Binding the flagellar basal-body rod protein FlgC, from Alphaproteobacteria, means matching a chemically mixed surface. The site is mostly helical, and its aliphatic, aromatic and methionine side chains lie among polar and charged ones. A binder has to cover nonpolar patches without crowding them, and without stranding polar groups away from water.

The target sequence is: MEAMEISRSGLDVEWQRLQVIAANIANMNTTRTADGGAYVAQRLVSGPVEGFQALVQPNASQKGDAPDNGVMVYQIAASNSGTRQVYDPNHPHANDGGYITVPAISQAEEMSLMIKTQRSYEANLVALSAAQQMYSAALQVGRQS

The starting design, an 89-residue minibinder, is: DDEELAKLVKAVAKIFIRIIEPMAKHPFLDKERFERLADEMLKILEKLYDNYPGESEEVKEILKEAIKIIEKYKKKYDDEVFEEEEEEE

The two are predicted to dock like this:
């Protein structure tokens, strides 16, 4: 039960991270959002539940022997990369100088993050599947007794 | 850049396919959570397909295949969960 909840917290976090990364990829060329500006890449920040408590209550982290309580999303924030200017005077969104504002998104960085996130997601899925198999086996033993 | 983008889009599609199969088979997900996950995957894949600027048939084929697979699991999950609930009554 506890192992399943820990693995589930990891799946939830990594799924949200995959969604953020995939949204960045889907919007690499989005020069106009509903708010009127170019899309700005987002980043998910996560970590252990104990680590978040240390950020808001520094004295709570001094022990370092707390049980594993899984992970959580700390925040989803705009990337420091922001936007960049590209010369394209025929573009409908070009300014008076002939420049458009586009997202400053590194394809190589998004690929690296996607791969790392996939690995973490799959590891949590394997752990969850193993925990569920152990729980199911315990139920079968109880039924036969 | 075009090659990097193609790799990135293919990676998204492949990862979504790898995620959806075991999630559809895992009994701990409720119907609403699974449907939300599948719908978000479909939104992203359709946006990638519509916005893909390259000419790679492989990229477009992988995106179409991923959409079909996710729609198939979404439909199968619906039928199986609904039928089990009726039988248990």
């Amino acid at each position: 039960m506890e192992a399943m909840e820990i693995s589930r917290s990891g799946l939830d976090v990594e799924w949200q991270r995959l969604q953020v990364i995939a949204a960045n990829i889907a919007n690499m060329n989005t020069t106009r959002t509903a708010d009127g500006g170019a899309y700005v890449a987002q980043r998910l920040v996560s970590g252990p539940v104990e680590g978040f408590q240390a950020l808001v209550q520094p004295n709570a982290s001094q022990k370092g022997d707390a049980p594993d309580n899984g992970v959580m999303v700390y925040q989803i924030a705009a990337s420091n990369s922001g936007t960049r200017q590209v010369y394209d005077p025929n573009h409908p969104h070009a300014n008076d100088g002939g420049y458009i504002t586009v997202p400053a998104i590194s394809q190589a960085e998004e690929m690296s993050l996607m791969i790392k996130t996939q690995r973490s997601y799959e590891a949590n899925l394997v752990a969850l599947s193993a925990a569920q198999q152990m729980y199911s086996a315990a139920l079968q033993v109880g039924r036969q007794s | 850049d075009d090659e990097e983008l193609a790799k990135l889009v293919k990676a998204v599609a492949k990862i979504f396919i790898r995620i959806i199969e075991p999630m559809a088979k895992h009994p701990f997900l409720d119907k609403e959570r699974f449907e939300r996950l599948a719908d978000e995957m479909l939104k992203i894949l359709e946006k990638l397909y519509d916005n893909y600027p390259g000419e790679s048939e492989e990229v477009k084929e992988i995106l179409k295949e991923a959409i079909k697979i996710i729609e198939k699991y979404k439909k199968k999950y619906d039928d199986e969960v609904f039928e089990e609930e009726e039988e248990e009554e």

The binder meets FlgC with two helices and the loop between them. Each trial makes one or more swaps in the current lead, the best design so far, and is compared with it. All structures and outcomes here are computed from models of the interface, and none is measured.

## Trial 1: F16Y and L48K

Swapping F16Y in the first helix and L48K in the second is predicted to diminish binding. In the starting design, binder Phe16 lies against target Trp15, and binder Leu48 covers target Ile25 and Ala26. The variant cannot be placed reliably on FlgC, so its contacts are unknown. Both swaps bring polarity to nonpolar contacts, a hydroxyl in one case and a positive charge in the other, and either could be responsible.

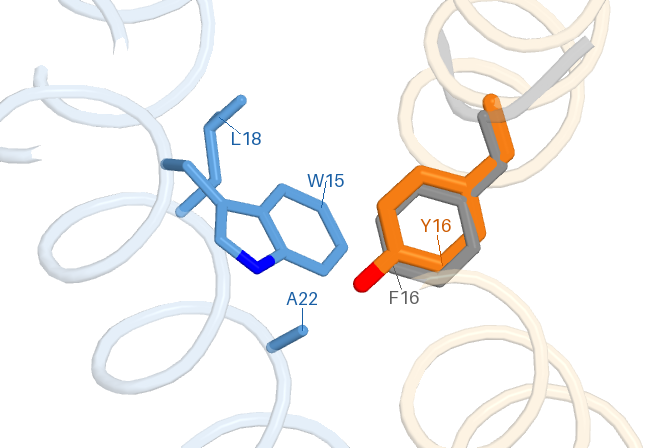
F16Y, laid onto the earlier design's pose, is shown with target Trp15, Leu18 and Ala22, with the old side chain gray, the new one orange and target residues blue. These views use one predicted model apiece and draw its polar contacts as dashes; the description keeps to bonds found in a majority of the models.

## Trial 2: R18E and R33Q

With R18E and R33Q, the modelled interaction gets weaker. Binder Arg18, in the first helix, forms a salt bridge with target Glu122, while binder Arg33, in the second, sits near the like charge of target Arg8. Glutamine should relieve that repulsion, but glutamate would turn the salt bridge into a meeting of two acids. No dependable binding arrangement emerges, and the two effects cannot be separated.

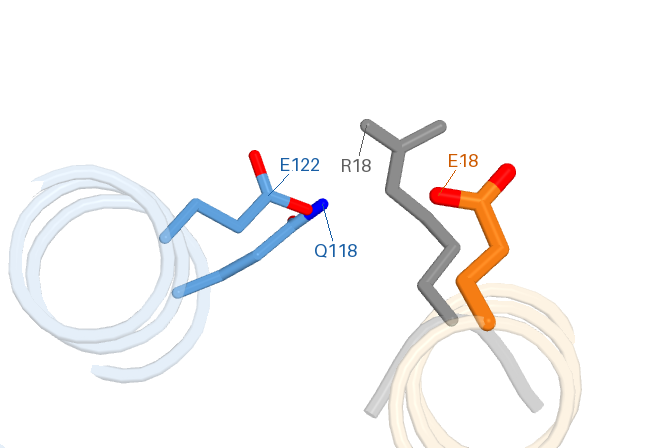
R18E, laid onto the earlier design's pose, is shown with target Gln118 and Glu122.

## Trial 3: L48H

L48H on its own is predicted to diminish binding. The binder's leucine rests on target Ile25 and Ala26, whereas the histidine variant has no convincing placement. These target side chains offer no hydrogen-bonding partner for an imidazole ring, so the position probably prefers a nonpolar residue. That reading also fits the lysine in trial 1.

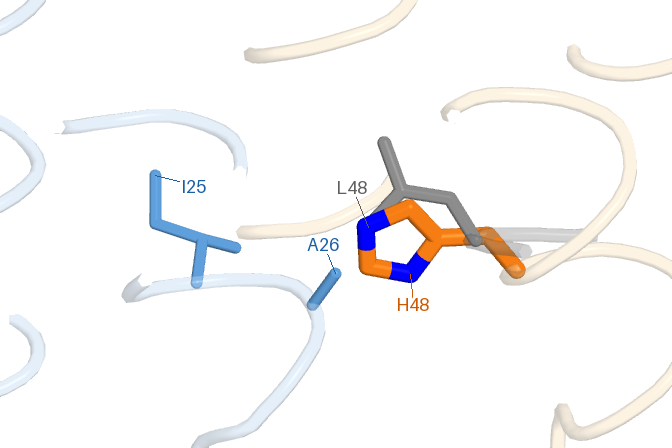
L48H is shown with target Ile25 and Ala26.

## Trial 4: R18V

The modelled interaction also gets weaker with R18V. Valine is too short to stand in for binder Arg18 and has no charge to offer target Glu122, and the position of the binder again becomes uncertain. The starting design may lean on this salt bridge, although valine's poor helix-forming tendency could contribute too. The starting design remains the current lead.

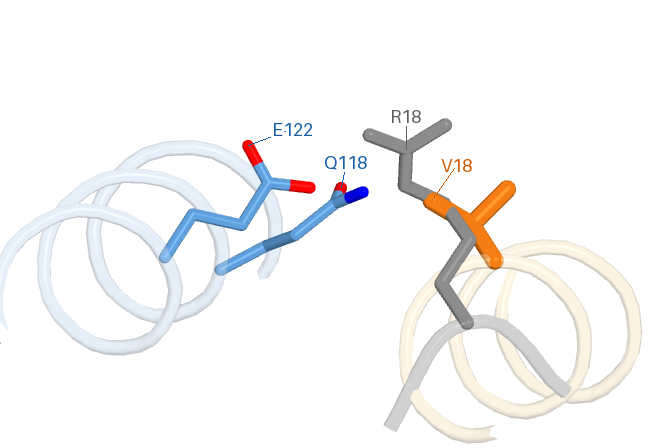
R18V is shown with target Gln118 and Glu122.

## Trial 5: E3K and V12L

Together, E3K and V12L, both in the first helix, are predicted to boost binding greatly. Binder position 3 makes no lasting contact with FlgC as either glutamate or lysine. Binder Val12 reaches only target Met114, whereas Leu12 keeps that contact and extends to Ala22 and Ile25.

Leucine's extra length appears to fill a nonpolar space between the target's helices. This is the likelier source of the gain, though the paired swaps leave room for an effect of the charge reversal. Both are carried forward in the current lead.

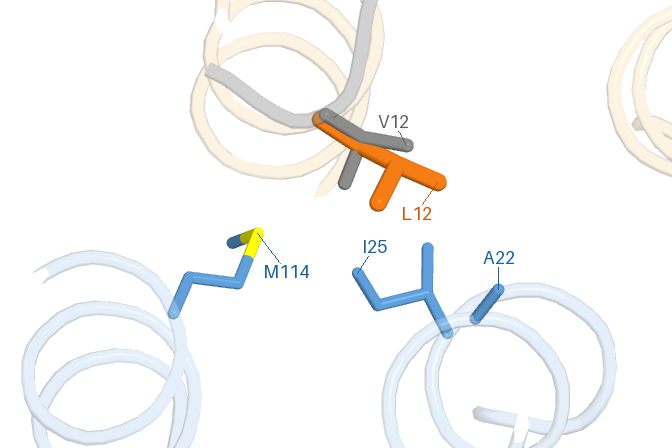
V12L is shown with target Ala22, Ile25 and Met114.

## Trial 6: E40D

Shortening an acid in the second helix, E40D, makes the modelled interaction stronger. In the current lead, binder Glu40 lies against target Trp15 and hydrogen bonds to both Trp15 and Gln19. Asp40 stays against the tryptophan but makes neither hydrogen bond. The contacts do not explain the gain, and they show that losing hydrogen bonds need not make a design worse. Asp40 joins the current lead.

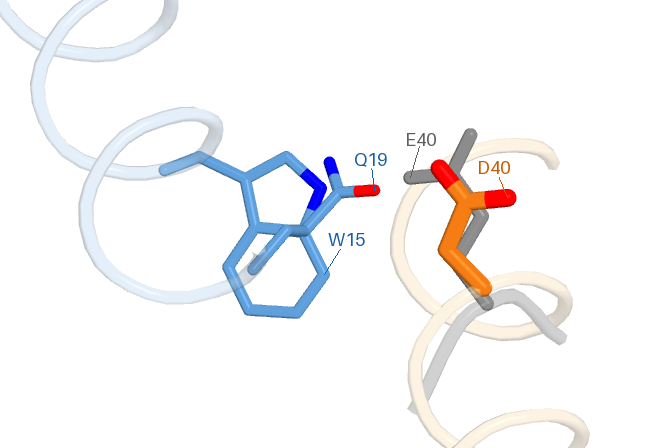
E40D is shown with target Trp15 and Gln19.

## Trial 7: K7L

K7L leaves predicted binding essentially unchanged. Binder Lys7, in the first helix, only grazes target Met111, and leucine merely brushes Gln107 and Met111. Elsewhere, binder His26 gains a contact with target Leu128. A nonpolar side chain helps mainly when it is buried, and this one is probably too near the rim. The current lead keeps Lys7.

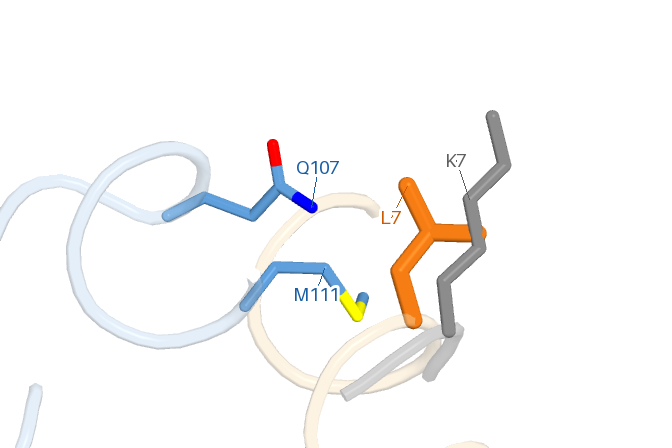
K7L is shown with target Gln107 and Met111.

## Trial 8: D2E and I15Q

Predicted binding diminishes with D2E and I15Q, both in the first helix. Neither acid at binder position 2 settles against the target. Binder Ile15 contacts target Leu18, Met114 and Gln118, while Gln15 keeps Leu18 and Gln118 but loses the methionine. Binder Glu4 also comes away from target Gln107. An amide in a largely nonpolar spot is the more plausible cause, though this pair alone cannot establish it.

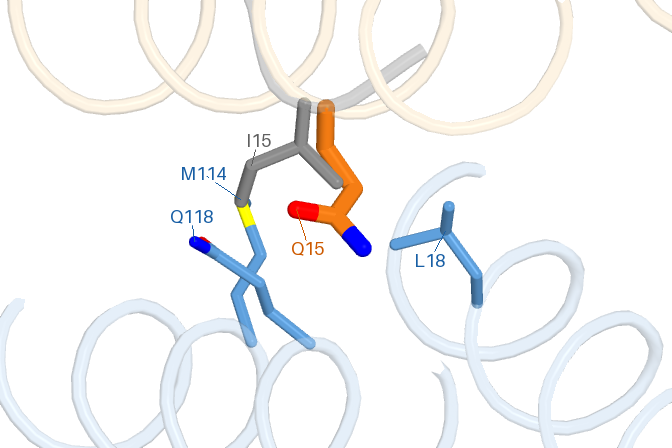
I15Q is shown with target Leu18, Met114 and Gln118.

## Trial 9: L8F

Enlarging a first-helix residue with L8F makes the modelled interaction weaker. Binder Leu8 nestles among target Ile25, Met28, Gln107, Glu110 and Met111. Phenylalanine reaches Ile21 and Met114 but gives up Met28 and Gln107, and binder Ile44 picks up target Gln19. Since both side chains are hydrophobic, the difference is probably one of shape, with the flat, rigid ring fitting this pocket less well than branched leucine.

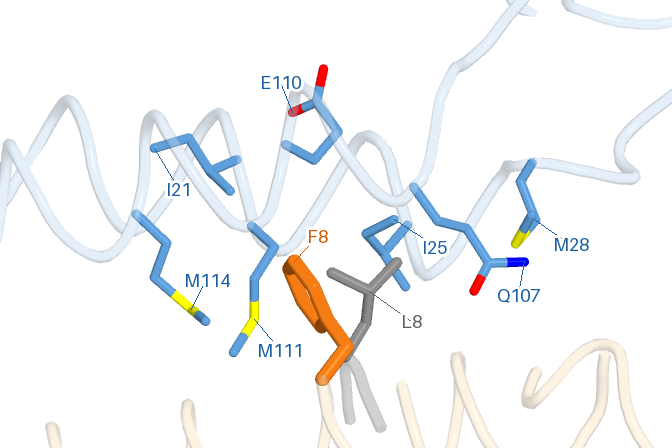
L8F is shown with target Ile21, Ile25, Met28, Gln107, Glu110, Met111 and Met114.

## Trial 10: L12V and R18S

The pair L12V and R18S is predicted to diminish binding. In the current lead, binder Leu12 touches target Leu18, Ala22 and Met114, and valine retreats to Met114 alone. Binder Ser18 cannot make the salt bridge to target Glu122 and only skims Gln118.

Other contacts shift as well. Binder Glu4 loses target Gln107 and binder Phe16 loses target Leu18, while binder His26 meets target Leu128 and binder Asp40 and Ile44 meet target Gln19. The result agrees with a preference for leucine at position 12, but serine may share the blame.

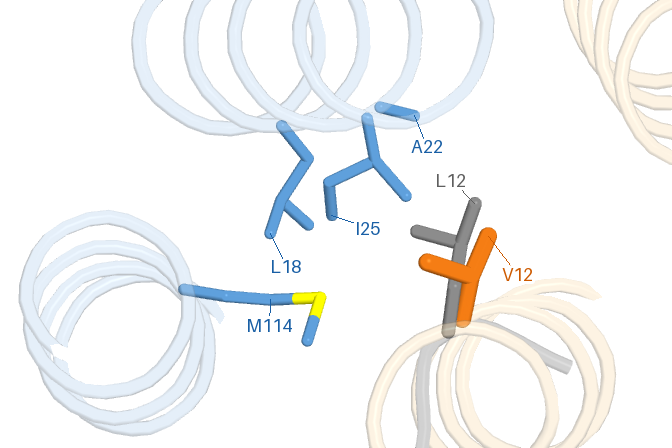
L12V is shown with target Leu18, Ala22, Ile25 and Met114.

## Trial 11: R18Q and I19M

With R18Q and I19M in the first helix, the modelled interaction holds about steady. Binder Gln18 trades the salt bridge with target Glu122 for a hydrogen bond to Gln118. Binder Met19 keeps isoleucine's contact with target Tyr121 and also reaches Trp15 and Leu18.

The salt bridge is therefore dispensable in this setting. A long polar side chain may serve where glutamate, valine and serine accompanied losses, or methionine's wider reach may offset a cost. Neither swap is carried forward.

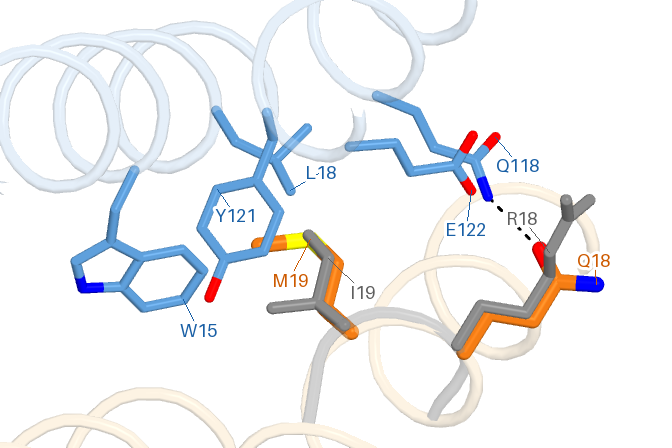
I19M and R18Q are shown with target Trp15, Leu18, Gln118, Tyr121 and Glu122.

## Trial 12: I15Q

Made alone, I15Q is predicted to diminish binding sharply. The binder's glutamine again keeps target Leu18 and Gln118 while losing Met114. Binder Glu4 and Leu8 part from target Gln107 and Met28, respectively, although binder His26 gains target Leu128.

This isolates the swap suspected in trial 8. Position 15 seems to need a nonpolar side chain against Met114, and disturbing it may loosen the start of the helix. The contacts do not explain why the loss is milder alongside D2E.

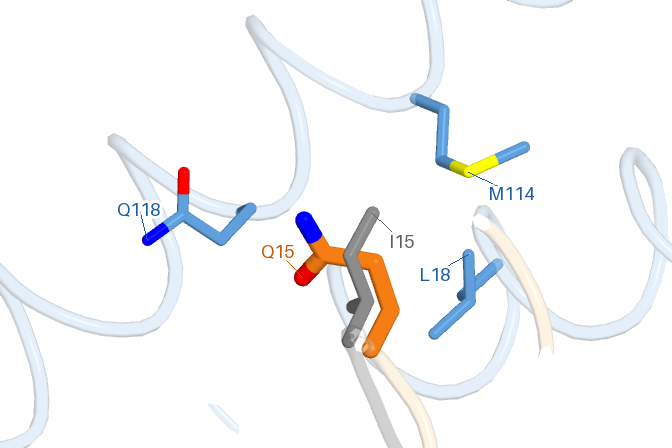
I15Q is shown with target Leu18, Met114 and Gln118.

## Trial 13: D2R and I44Y

The modelled interaction gets much weaker with D2R and I44Y. Binder position 2 still has no stable partner on FlgC. In the second helix, binder Ile44 contacts target Trp15 and Ala22, whereas tyrosine leaves the tryptophan and lies along Gln19, Ala22 and Ala23. Binder Leu12 also loses target Leu18. The bulky ring may wedge the surfaces apart, although an effect of the new arginine cannot be excluded.

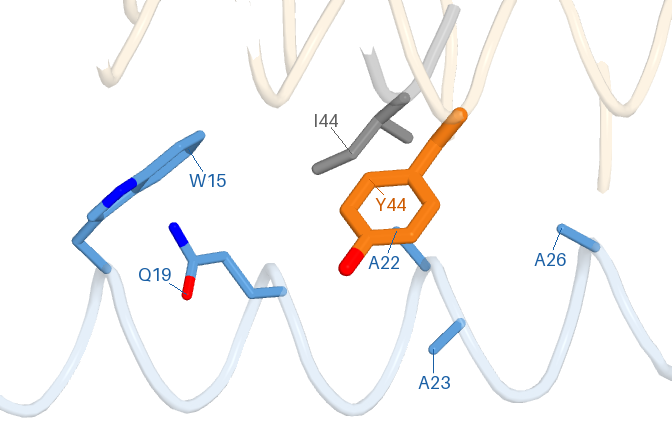
I44Y is shown with target Trp15, Gln19, Ala22, Ala23 and Ala26.

## Trial 14: A11D and P53D

Introducing two aspartates, A11D and P53D, is predicted to diminish binding. Binder Ala11, in the first helix, sits against target Met111, but aspartate makes only glancing contact with Met111 and Met114. Binder Pro53, in a loop, lightly touches target Asn29, and its replacement has no consistent contact. Binder Lys7 now leans on Met111.

A carboxylate beside methionines would shed water without gaining a charged partner, which could account for the loss. Removing the proline may also make the loop more flexible.

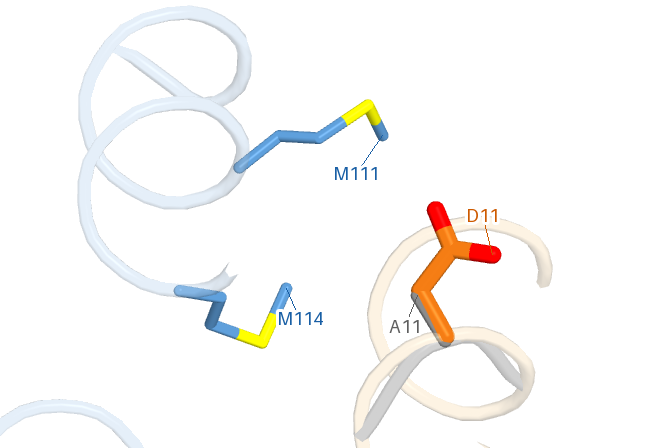
A11D is shown with target Met111 and Met114.

## Trial 15: F16H

F16H makes the modelled interaction far weaker. Binder Phe16 lies against target Trp15 and Leu18, while histidine retains only Leu18. Binder Glu4 also loses target Gln107. The smaller, more polar ring is apparently a poor cover for tryptophan's broad face. Together with the less conclusive tyrosine in trial 1, this suggests a preference for a fully nonpolar ring.

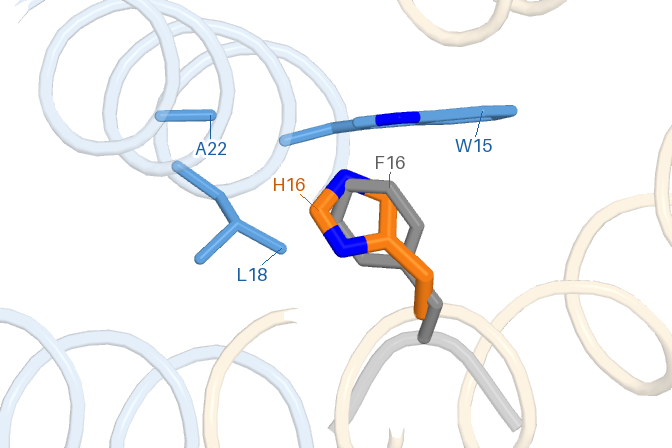
F16H is shown with target Trp15, Leu18 and Ala22.

## Trial 16: I15V and H26E

Combining I15V and H26E is predicted to boost binding. Binder Val15 preserves isoleucine's contacts with target Leu18, Met114 and Gln118, so unlike glutamine it still reaches the methionine. In the connecting loop, binder His26 hydrogen bonds to target Ser129, whereas Glu26 makes no persistent contact. The salt bridge between binder Arg18 and target Glu122 also disappears.

The contacts leave this gain unexplained, and neither swap can be credited separately. Both enter the current lead.

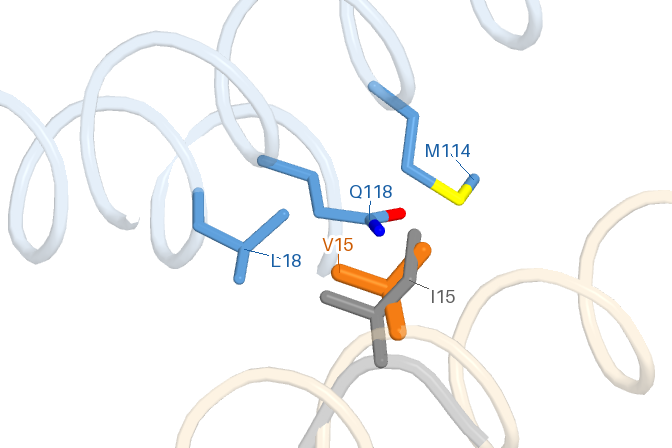
I15V is shown with target Leu18, Met114 and Gln118.

## The resulting design

The design from trial 16 is the best overall, carrying E3K, V12L, I15V, H26E and E40D. Its interface is modelled with confidence, and it is predicted to bind far more strongly than the starting design.

Its sequence is: DDKELAKLVKALAKVFIRIIEPMAKEPFLDKERFERLADDMLKILEKLYDNYPGESEEVKEILKEAIKIIEKYKKKYDDEVFEEEEEEE

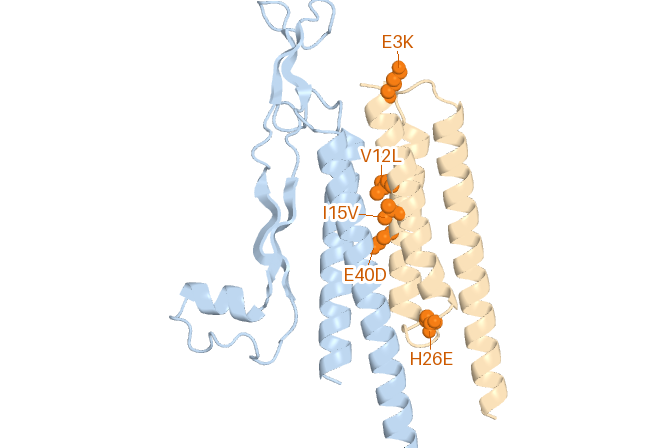
The whole final complex is shown with the target pale blue, the binder pale orange and the side chains that differ from the start as orange spheres.

## What FlgC wants from a binder

The predictions favor a nonpolar stripe along the binder's first helix, closely matched in size to the target. Leucine suits position 8, between target Ile25, Met28 and Met111, and position 12, where it spans target Leu18, Ala22, Ile25 and Met114. Position 11 does well with alanine, position 15 with valine or isoleucine against target Met114, and position 16 with phenylalanine against target Trp15.

In the second helix, binder Leu37, Asp40, Met41 and Ile44 gather around target Trp15, with aspartate favored over glutamate at 40, and binder Leu48 covers target Ala26. Binder Pro22, Met23 and Phe28 extend the interface over target Leu125, and binder Arg33 pairs with target Asp12, though no trial isolates their contributions.

The models argue against polar replacements at binder positions 15, 16 and 48 and a bulky ring at 8. Less certainly, they disfavor an acid at 11, tyrosine at 44, and acidic or short side chains at 18. Extra hydrophobicity at position 7 brings no predicted benefit. Overall, the predictions favor well-fitted nonpolar contacts more consistently than any particular hydrogen bond or salt bridge.